# Tuning an antibody Fv against a DUF6879 protein

The target is a DUF6879 domain-containing protein from Actinomycetes.

Target sequence: MPKSPALDRSLGSRLSLDAYRREFRTRQWEIRGQESWKLERQQHFKEPGFPSWEAFNRGDWSEALTLIEAERDYLYEFSAQAARLGIDLYRVRVVEEPLDPYLQWELHLLRLREECGELIRVVGPEDVAPYESAGRLPEVVTLGDSLLYEVLYDDDGVLDGAIRYSDRETVNRWTSFIRDLYAKGEELHLYFDRKIAALTPPV

Starting Fv, numbered sequentially along each chain: VH: QVQLVQSGAEVKKPGSSVKVSCKASGYLIVEDYINWVRQAPGQGLEWMGEIDPWRGSPYYNEKFKAKATITADKSTSTAYMELSSLRSEDTAVYYCAREFKDNGKYHLYWGQGTTVTVSS VL: DIQMTQSPSSLSASVGDRVTITCRASQDIDNLLNWYQQKPGKAPKLLIYYANKLQSGVPSRFSGSGSGTDFTFTISSLQPEDIATYFCQQFFNYTWTFGGGTKVEIK

Predicted structure:
């Protein structure tokens, strides 16, 4: 019975990668006292230019973890700024098993984000399956009650811009949808300790 | 009120280098970008590059990539721009400008400028 | 690179006159454009951001309009203290590009 909220692309505006990055870095701070809700559905991305991902990608797991830890000061200050503005940052991460090697790496980064103040929960594919009869859920991030970005990736899984929506009904439906998924989710640190912490390096 | 205070005027010989500082009142926060802009005498403004002081990785205007080195020290709330191999055409006023997001509003504040004169 | 073409390069007007300055971008920059005032020997001062939003403390005789590629800056009633150079600036991508400036003088 449950249906995913629709993303009618005729209500959106296509942004190039550079336009998306520029706009987002400004608008993310314009939501004082509001929330940001992120849904991550894909099991694999590529992150060229991010040193820890590059170390992971070439097989240097020890260095990849060291470079994740090097992000701590930045992530702590990022979350402290959000807190000063009364902004709450929520993330739902869909995690399929058996675990994709990218996700094994990403969950270490997300664990650090959670330690620094981001509110992160994990859901399984069974939690999203009722909504995926017509296709996989999109990558989405909301900024307050006024903006939604459908985040776009190319065939290789590299970030490729976004579609921006400012239709309030669309933003509100997606915020409610991600919040409902979050309510079903397991807190990341609990999932991490149970499933991730003891894993050997990915092959 | 946010203020940016730049180091004083410099007179330099061709071939030397100069390092201009830009100190913010209060501390620099994450994604509080510091930009550098130059203005040659009687000319318009040229953007040289930016830095997020918490990431420490500058992004340059390609025109200035070989001339300028932009750095920041988050512990002292100070950004720096070093110009190498100075030539007479590098004579200009150099400004820093701070992007600042507060209470959901966009702000852009400028330093007072640093005059660099390159002469034999 | 995004080019900003500003006109006129200079103008002379009387106190009380309406002054209009335009900028044209070489590509669509949405509303990501600022207007500045610069007096001799001073740093630029932000007047208008996001094409049409008045910065705090800036007199209401200053205004901006436009989006996409064509932008207009207006001083509704020129005052003696408005003698300055005015310029636009795009910030659509990671770079900034400034217009060439418009020198405003009182006749």
């Amino acid at each position: 019975m449950p249906k995913s909220p629709a993303l009618d692309r005729s209500l959106g505006s296509r942004l190039s990668l550079d336009a998306y990055r520029r706009e987002f870095r400004t608008r993310q701070w314009e939501i004082r006292g509001q929330e940001s809700w992120k849904l991550e559905r894909q099991q694999h991305f590529k992150e060229p230019g991010f040193p820890s991902w590059e170390a992971f990608n070439r097989g240097d797991w020890s260095e990849a973890l060291t470079l994740i830890e090097a992000e701590r000061d930045y992530l702590y200050e990022f979350s402290a700024q959000a807190a000063r503005l009364g902004i709450d940052l929520y993330r739902v991460r869909v995690v399929e098993e058996p675990l994709d090697p990218y996700l094994q790496w990403e969950l270490h980064l997300l664990r650090l984000r959670e330690e620094c103040g981001e509110l992160i929960r994990v859901v399984g594919p069974e939690d999203v399956a009722p909504y995926e009869s017509a296709g996989r859920l999109p990558e989405v991030v909301t900024l307050g009650d006024s903006l939604l970005y459908e985040v776009l990736y190319d065939d290789d899984g590299v970030l490729d811009g976004a579609i921006r929506y400012s239709d309030r009904e669309t933003v509100n439906r997606w915020t409610s949808f991600i919040r409902d998924l979050y309510a079903k989710g397991e807190e990341l640190h609990l999932y991490f300790d149970r499933k991730i912490a003891a894993l050997t390096p990915p092959v | 009120q946010v203020q940016l205070v730049q180091s004083g005027a410099e007179v330099k010989k061709p071939g030397s280098s100069v390092k201009v500082s830009c100190k913010a009142s209060g501390y620099l926060i994450v994604e509080d970008y510091i930009n550098w802009v130059r203005q040659a005498p009687g000319q318009g403004l040229e953007w040289m590059g930016e830095i997020d002081p918490w990431r420490g990785s500058p992004y340059y205007n390609e025109k200035f990539k070989a001339k300028a080195t932009i750095t920041a020290d988050k512990s002292t709330s100070t950004a720096y721009m070093e110009l190498s191999s100075l030539r007479s055409e590098d004579t200009a006023v150099y400004y820093c400008a701070r992007e600042f997001k507060d209470n959901g509003k966009y702000h852009l504040y400028w330093g007072q400028g640093t005059t660099v004169t390159v002469s034999s | 690179d995004i080019q900003m073409t500003q006109s006129p390069s200079s103008l002379s007007a009387s106190v009380g006159d309406r002054v209009t300055i335009t900028c044209r971008a070489s590509q669509d920059i949405d509303n990501l454009l600022n207007w500045y005032q610069q007096k001799p020997g001073k740093a630029p001062k932000l007047l208008i951001y996001y094409a049409n939003k008045l910065q705090s403390g800036v007199p209401s005789r200053f205004s901006g309009s436009g989006s996409g590629t064509d932008f207009t800056f207006t001083i509704s009633s020129l005052q003696p203290e408005d003698i300055a150079t005015y310029f636009c600036q795009q910030f659509f991508n990671y770079t900034w590009t400034f217009g060439g400036g418009t020198k405003v003088e009182i006749k």

All structures and effects on binding described here come from computation, not from experiment.

## The VL loops and the target's arginines

The first mutant is VH Tyr33Asp + VH Trp54Gln + VL Phe91Gly + VL Tyr94Asp. In that order, the original rings contact target Arg25, Glu77, Arg22, and both Arg21 and Arg25. Predicted affinity decreases sharply. The complex cannot be modelled reliably, perhaps because so much aromatic packing disappears at once.

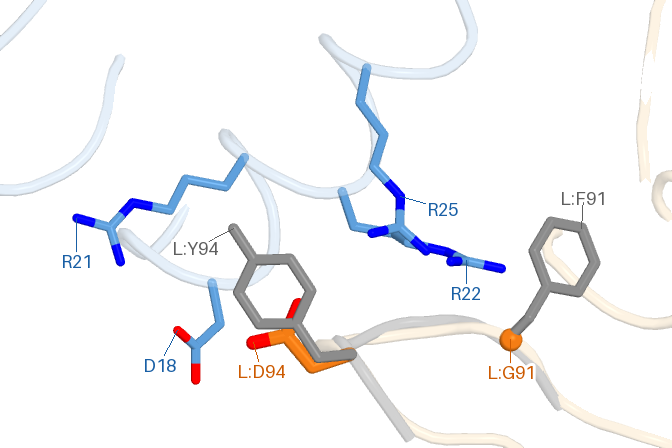
VL Tyr94Asp and Phe91Gly are overlaid on the earlier pose by target Asp18, Arg21, Arg22 and Arg25, with old side chains gray, new ones orange and target residues blue. Dashes in these pictures mark polar contacts in a single prediction; the text follows the consensus of the predictions, so the two can differ.

Next comes VH Tyr27Thr + VL Phe92Tyr. The tyrosine grazes target Glu77 and Arg84, while the phenylalanine rests on target Ala19. Predicted affinity increases, making this the working design. VH Thr27 makes no lasting contact, but VL Tyr92 covers target Ser16 as well as Ala19. Its added hydroxyl may suit that polar spot, though neither mutation is tested alone.

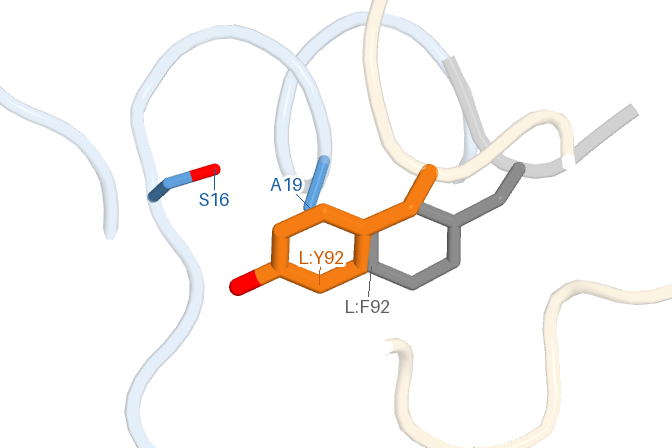
VL Phe92Tyr is shown with target Ser16 and Ala19.

VL Tyr92Asp + VL Tyr94Glu replaces that ring and another lying against target Asp18 and Arg21. Predicted affinity is essentially unchanged, and the working design stays. VL Asp92 keeps only target Ala19, while VL Glu94 forms a salt bridge with target Arg21 but sits near the like-charged Asp18. Gains and losses may cancel.

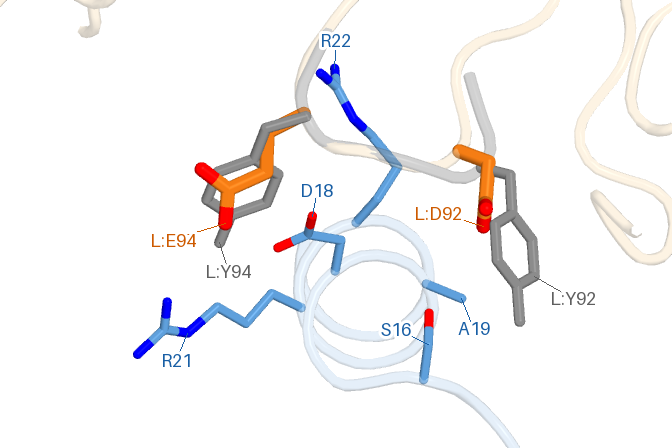
VL Tyr94Glu and Tyr92Asp appear beside target Ser16, Asp18, Ala19, Arg21 and Arg22.

VL Asn31Asp alters a residue with no stable target contact. This single mutation increases predicted affinity and is kept. The aspartate lies near target Glu23, a repulsive pairing that cannot explain the gain. Attraction to nearby target Arg27 and Arg164 might.

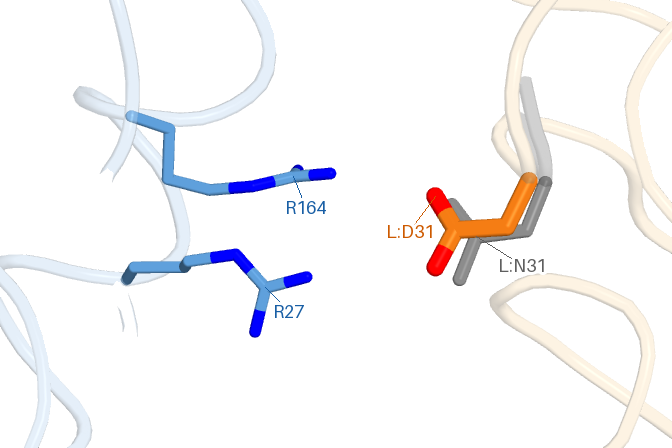
VL Asn31Asp is shown with target Arg27 and Arg164.

## VH CDR3 and its VL neighbours

In VH Gly104Asp + VL Tyr50His + VL Phe91Val + VL Tyr92Ser, the glycine only skims the target around Arg32. The three rings lie, respectively, on target Arg27, Arg22 and the Ser16/Ala19 patch. A decrease in predicted affinity follows. VH Asp104 and VL His50 find no stable partner, VL Val91 holds target Arg22 only by a backbone hydrogen bond, and VL Ser92 hardly reaches the target. Lost packing is the likely cost.

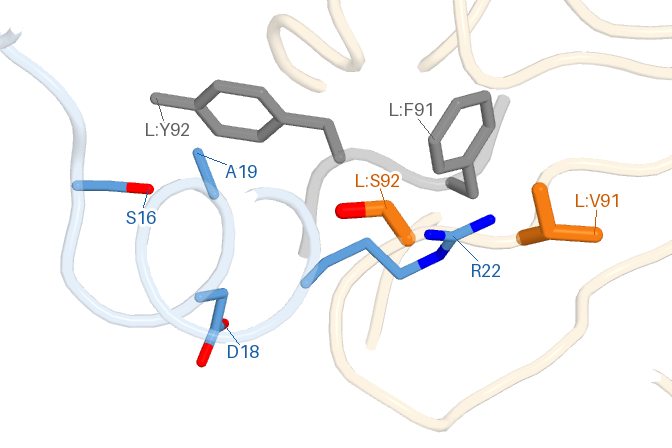
VL Tyr92Ser and Phe91Val appear with target Ser16, Asp18, Ala19 and Arg22.

VH Gly104Trp + VL Asp30Ser + VL Tyr50Phe + VL Tyr94Leu revisits the glycine and the ring on target Arg27. It also replaces an aspartate paired with target Arg164 and a ring on target Arg21 and Arg22. Predicted affinity decreases, so the mutant is dropped. Yet every new residue makes contact: VH Trp104 with target Arg32, VL Ser30 with Arg164, VL Phe50 with Thr26 and Glu30, and VL Leu94 with Asp18, Arg21 and Arg22. No clear cause emerges.

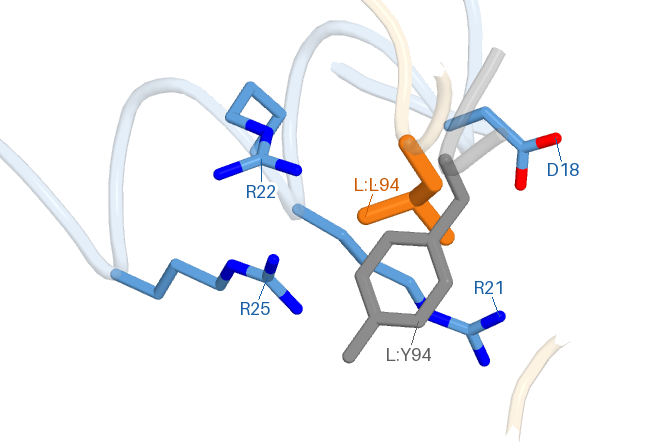
VL Tyr94Leu is shown among target Asp18, Arg21, Arg22 and Arg25.

The next mutant is VH Glu31Asp + VH Lys101Val + VH Asn103Asp + VL Asp30Asn. VH Glu31 hydrogen-bonds to target Gln28, Trp29 and Tyr74, and VH Lys101 lies on target Trp29 and Gln81. VH Asn103 brushes target Arg32, while VL Asp30 pairs with target Arg164 close to Glu23.

Predicted affinity increases, and all four are carried forward. VH Asp31 gives up target Tyr74 but packs on Trp29, VH Val101 nestles against target Thr26, Trp29 and Glu30, and VH Asp103 forms a salt bridge with target Arg32. VL Asn30 sheds both its salt bridge and its repulsion. Closer packing and better-placed charge probably share the credit.

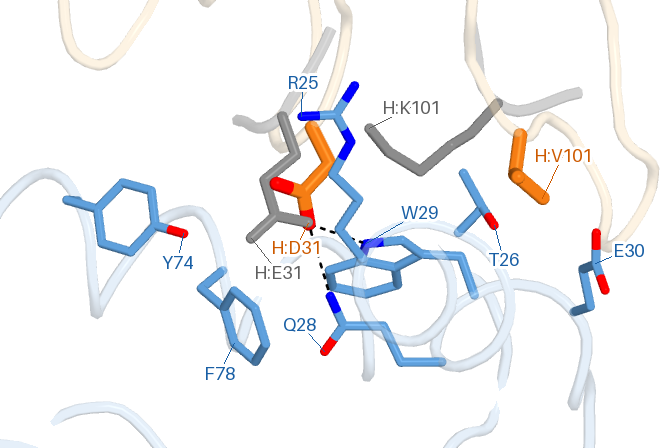
VH Glu31Asp and Lys101Val appear with target Arg25, Thr26, Gln28, Trp29, Glu30 and Tyr74.

## The VH loops along the Tyr74 helix

VH Arg55Gly + VL Tyr94Asp replaces an arginine that pairs with target Glu71 and leans on Tyr74, plus a ring spanning target Asp18, Arg21, Arg22 and Arg25. The decrease in predicted affinity is large. VH Gly55 loses hold of the target, and VL Asp94 faces target Asp18 without the Arg21 salt bridge that the longer glutamate made. Either could be responsible.

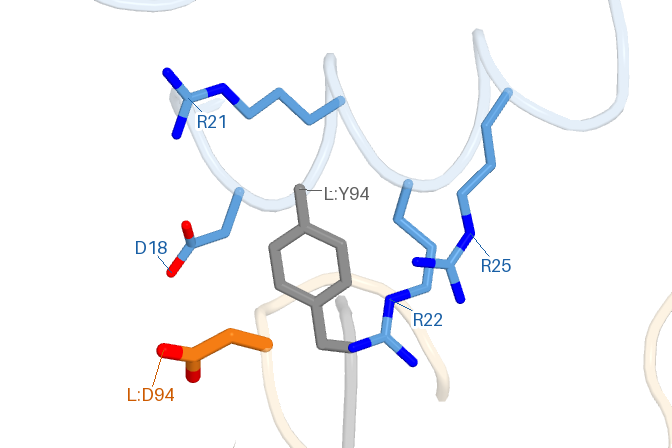
VL Tyr94Asp is shown with target Asp18, Arg21, Arg22 and Arg25.

In VH Leu28Ile + VH Pro53Phe + VH Trp54Phe + VH Ser57Asn, only the tryptophan starts with stable contacts, on target Tyr74 and Glu77. Predicted affinity increases, and this becomes the working design. VH Phe54 keeps the same partners and the others gain none, so the contacts offer no explanation; loop shape may be involved.

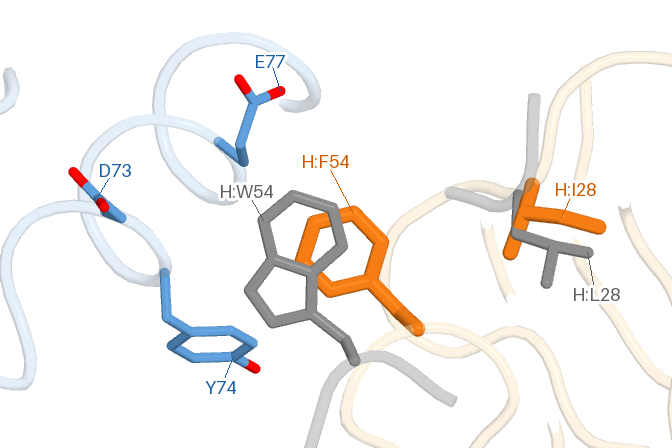
VH Trp54Phe and Leu28Ile appear with target Asp73, Tyr74 and Glu77.

VH Val30His + VL Asn93Arg changes a valine surrounded by target Trp29, Tyr74, Glu77, Phe78 and Gln81, and an asparagine touching target Asp18. Here predicted affinity decreases. VH His30 no longer packs on target Glu77 or Gln81, neighbouring VH Ile29 loses Gln81, and VL Arg93 forms no salt bridge. The largely aromatic pocket may prefer a compact nonpolar residue.

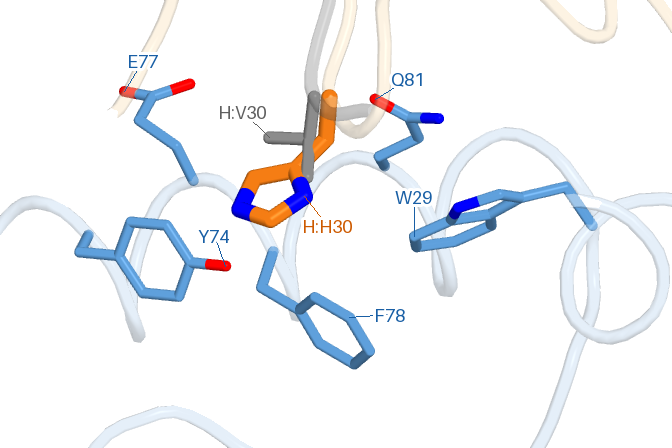
VH Val30His is shown among target Trp29, Tyr74, Glu77, Phe78 and Gln81.

VH Tyr33Val + VH Phe54His exchanges the ring on target Arg25 and the ring on target Tyr74 and Glu77. Predicted affinity holds about level, and neither mutation is adopted. VH Val33 still packs on target Arg25, and VH His54 keeps target Tyr74 while hydrogen-bonding to Glu77. Both sites seem tolerant as long as contact survives.

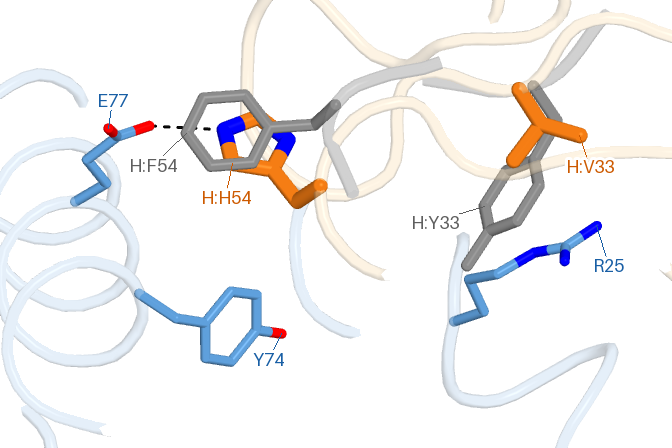
VH Phe54His and Tyr33Val appear with target Arg25, Tyr74 and Glu77.

## The CDR1 and CDR3 loops of both chains

VL Asp31Asn + VL Phe91Met removes an aspartate that by now forms salt bridges with target Arg27 and Arg164, and the ring on target Arg22. There is no real change in predicted affinity, so the working design stands. VL Asn31 makes only glancing contact, but VL Met91 packs on target Arg22 and adds a backbone hydrogen bond, while VL Asn30 picks up target Arg164. These may offset the lost bridges.

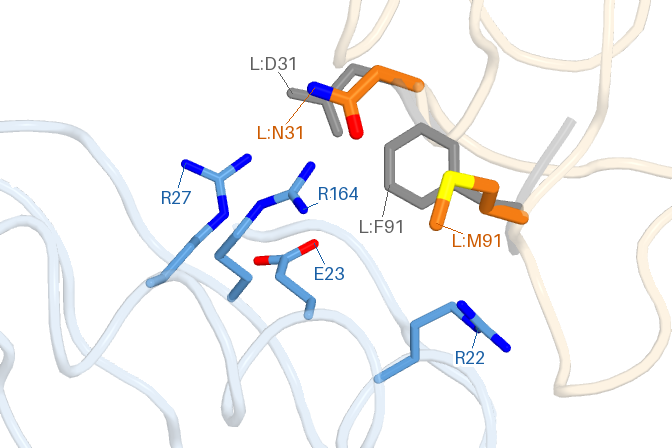
VL Asp31Asn and Phe91Met are shown with target Arg22, Glu23, Arg27 and Arg164.

VH Ile29Leu + VH Asp31Asn + VH Val101Ser + VL Tyr92His alters an isoleucine on target Gln81, two residues against target Trp29, and a tyrosine hydrogen-bonded to the target Ser16 backbone. Predicted affinity decreases. VH Leu29 scarcely reaches target Gln81, VH Asn31 keeps its hydrogen bonds but not its packing, VH Ser101 loses target Thr26 and Glu30, and VL His92 loses target Ser16. Several small losses probably add up.

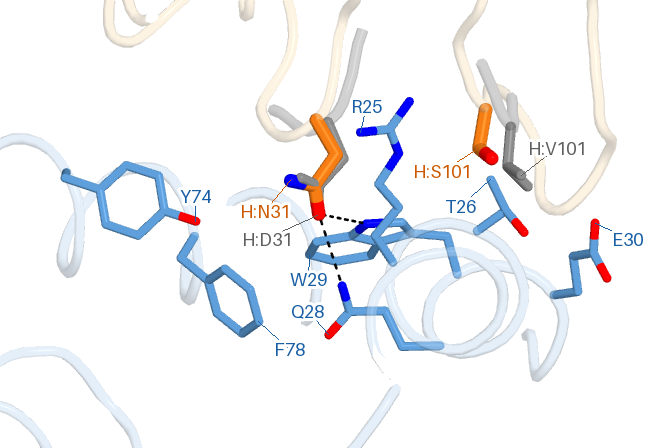
VH Asp31Asn and Val101Ser appear with target Arg25, Thr26, Gln28, Trp29 and Glu30.

VH Ile29Leu + VL Asn30Asp + VL Phe91His + VL Tyr92Phe changes residues that touch target Gln81, Leu15, Arg22 and the Ser16/Ala19 patch, respectively. The result is a decrease in predicted affinity. VL His91 keeps target Arg22, but VH Leu29 again pulls back and VL Phe92 lacks the hydroxyl for target Ser16. VL Asp30 pairs with target Arg164 as VL Asp31 loses it, suggesting that adjacent acids compete there.

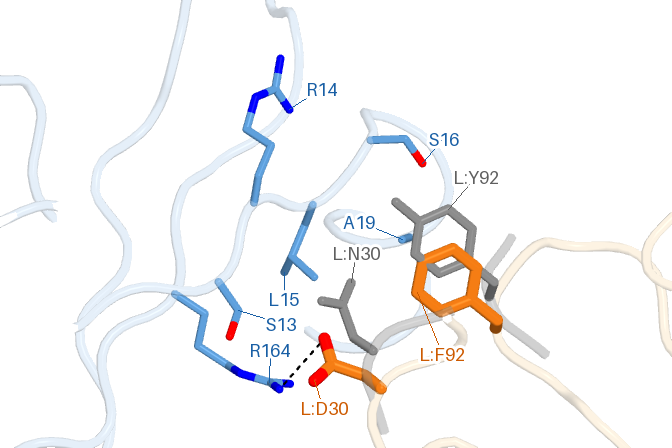
VL Tyr92Phe and Asn30Asp are shown with target Leu15, Ser16, Ala19 and Arg164.

VH Asp103Glu + VL Tyr50Leu + VL Tyr92Leu + VL Tyr94His replaces the partner of target Arg32 and three tyrosines. These contact target Thr26/Arg27/Glu30, Ser16/Ala19 and Asp18/Arg22/Arg25, respectively. Predicted affinity decreases steeply. VH Glu103 retains the salt bridge, but VL Leu50 loses stable contact, VL Leu92 loses target Ser16, and VL His94 just brushes target Arg25. Thinner packing across VL is the probable cause.

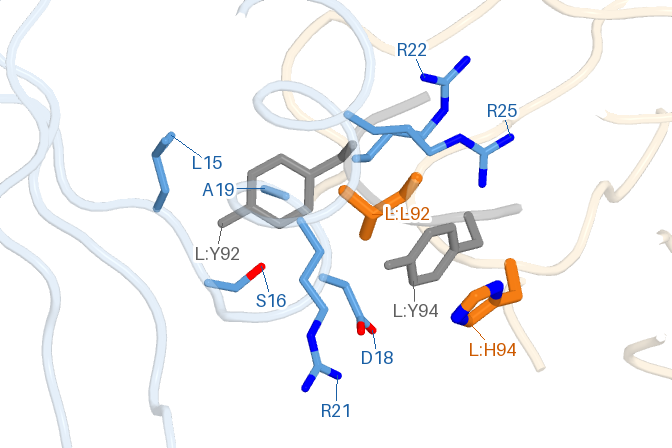
VL Tyr92Leu and Tyr94His appear with target Ser16, Asp18, Ala19, Arg22 and Arg25.

## VH CDR2 and VL CDR3

VH Arg55Leu + VL Thr95Pro changes the arginine on target Glu71 and Tyr74, and a threonine with no stable contact. Predicted affinity increases, and both mutations are kept. VH Leu55 gives up the salt bridge but, unlike glycine, still packs on target Tyr74, so packing may matter more than charge here. VL Pro95 makes no stable contact either, though it might stiffen its loop.

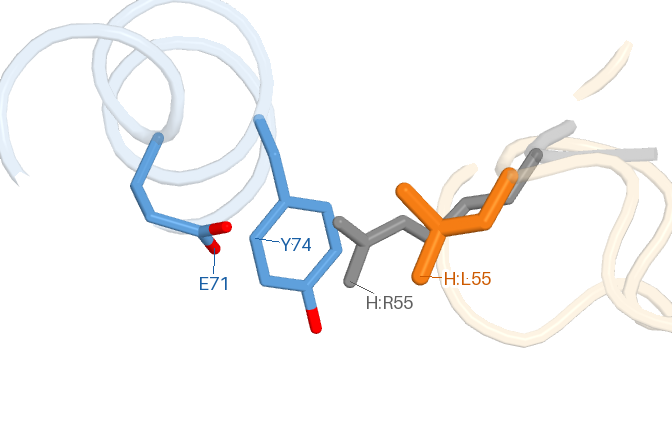
VH Arg55Leu is shown with target Glu71 and Tyr74.

## What the target asks of a binder

This last mutant is the best overall, with predicted affinity far above that of the starting Fv.

Final design: VH: QVQLVQSGAEVKKPGSSVKVSCKASGTIIVDDYINWVRQAPGQGLEWMGEIDFFLGNPYYNEKFKAKATITADKSTSTAYMELSSLRSEDTAVYYCAREFVDDGKYHLYWGQGTTVTVSS VL: DIQMTQSPSSLSASVGDRVTITCRASQDINDLLNWYQQKPGKAPKLLIYYANKLQSGVPSRFSGSGSGTDFTFTISSLQPEDIATYFCQQFYNYPWTFGGGTKVEIK

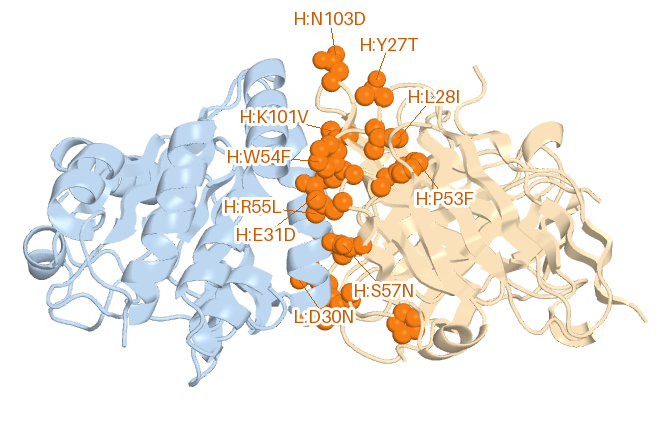
The final complex shows the target in pale blue and the binder in pale orange, with side chains that differ from the start as orange spheres.

The predictions favor compact nonpolar side chains around target Trp29, Tyr74 and Gln81, supplied by VH Ile29, Val30, Leu55 and Val101, with a ring at VH 54. They favor acids facing the target's arginines: VH Glu50 and Glu99 at Arg25 and Arg22, VH Asp103 at Arg32, and VL Asp31 at Arg164 beside a neutral VL Asn30. VH Asp31 adds hydrogen bonds to target Gln28 and Trp29.

On VL, the models favor tyrosines at 50, 92 and 94 and a bulky nonpolar residue at 91, covering the target from Ser16 to Arg27. They disfavor stripping several rings at once, aspartate at VL 94, glycine at VH 55, histidine at VH 30 and leucine at VH 29, although each of these appears only alongside other mutations.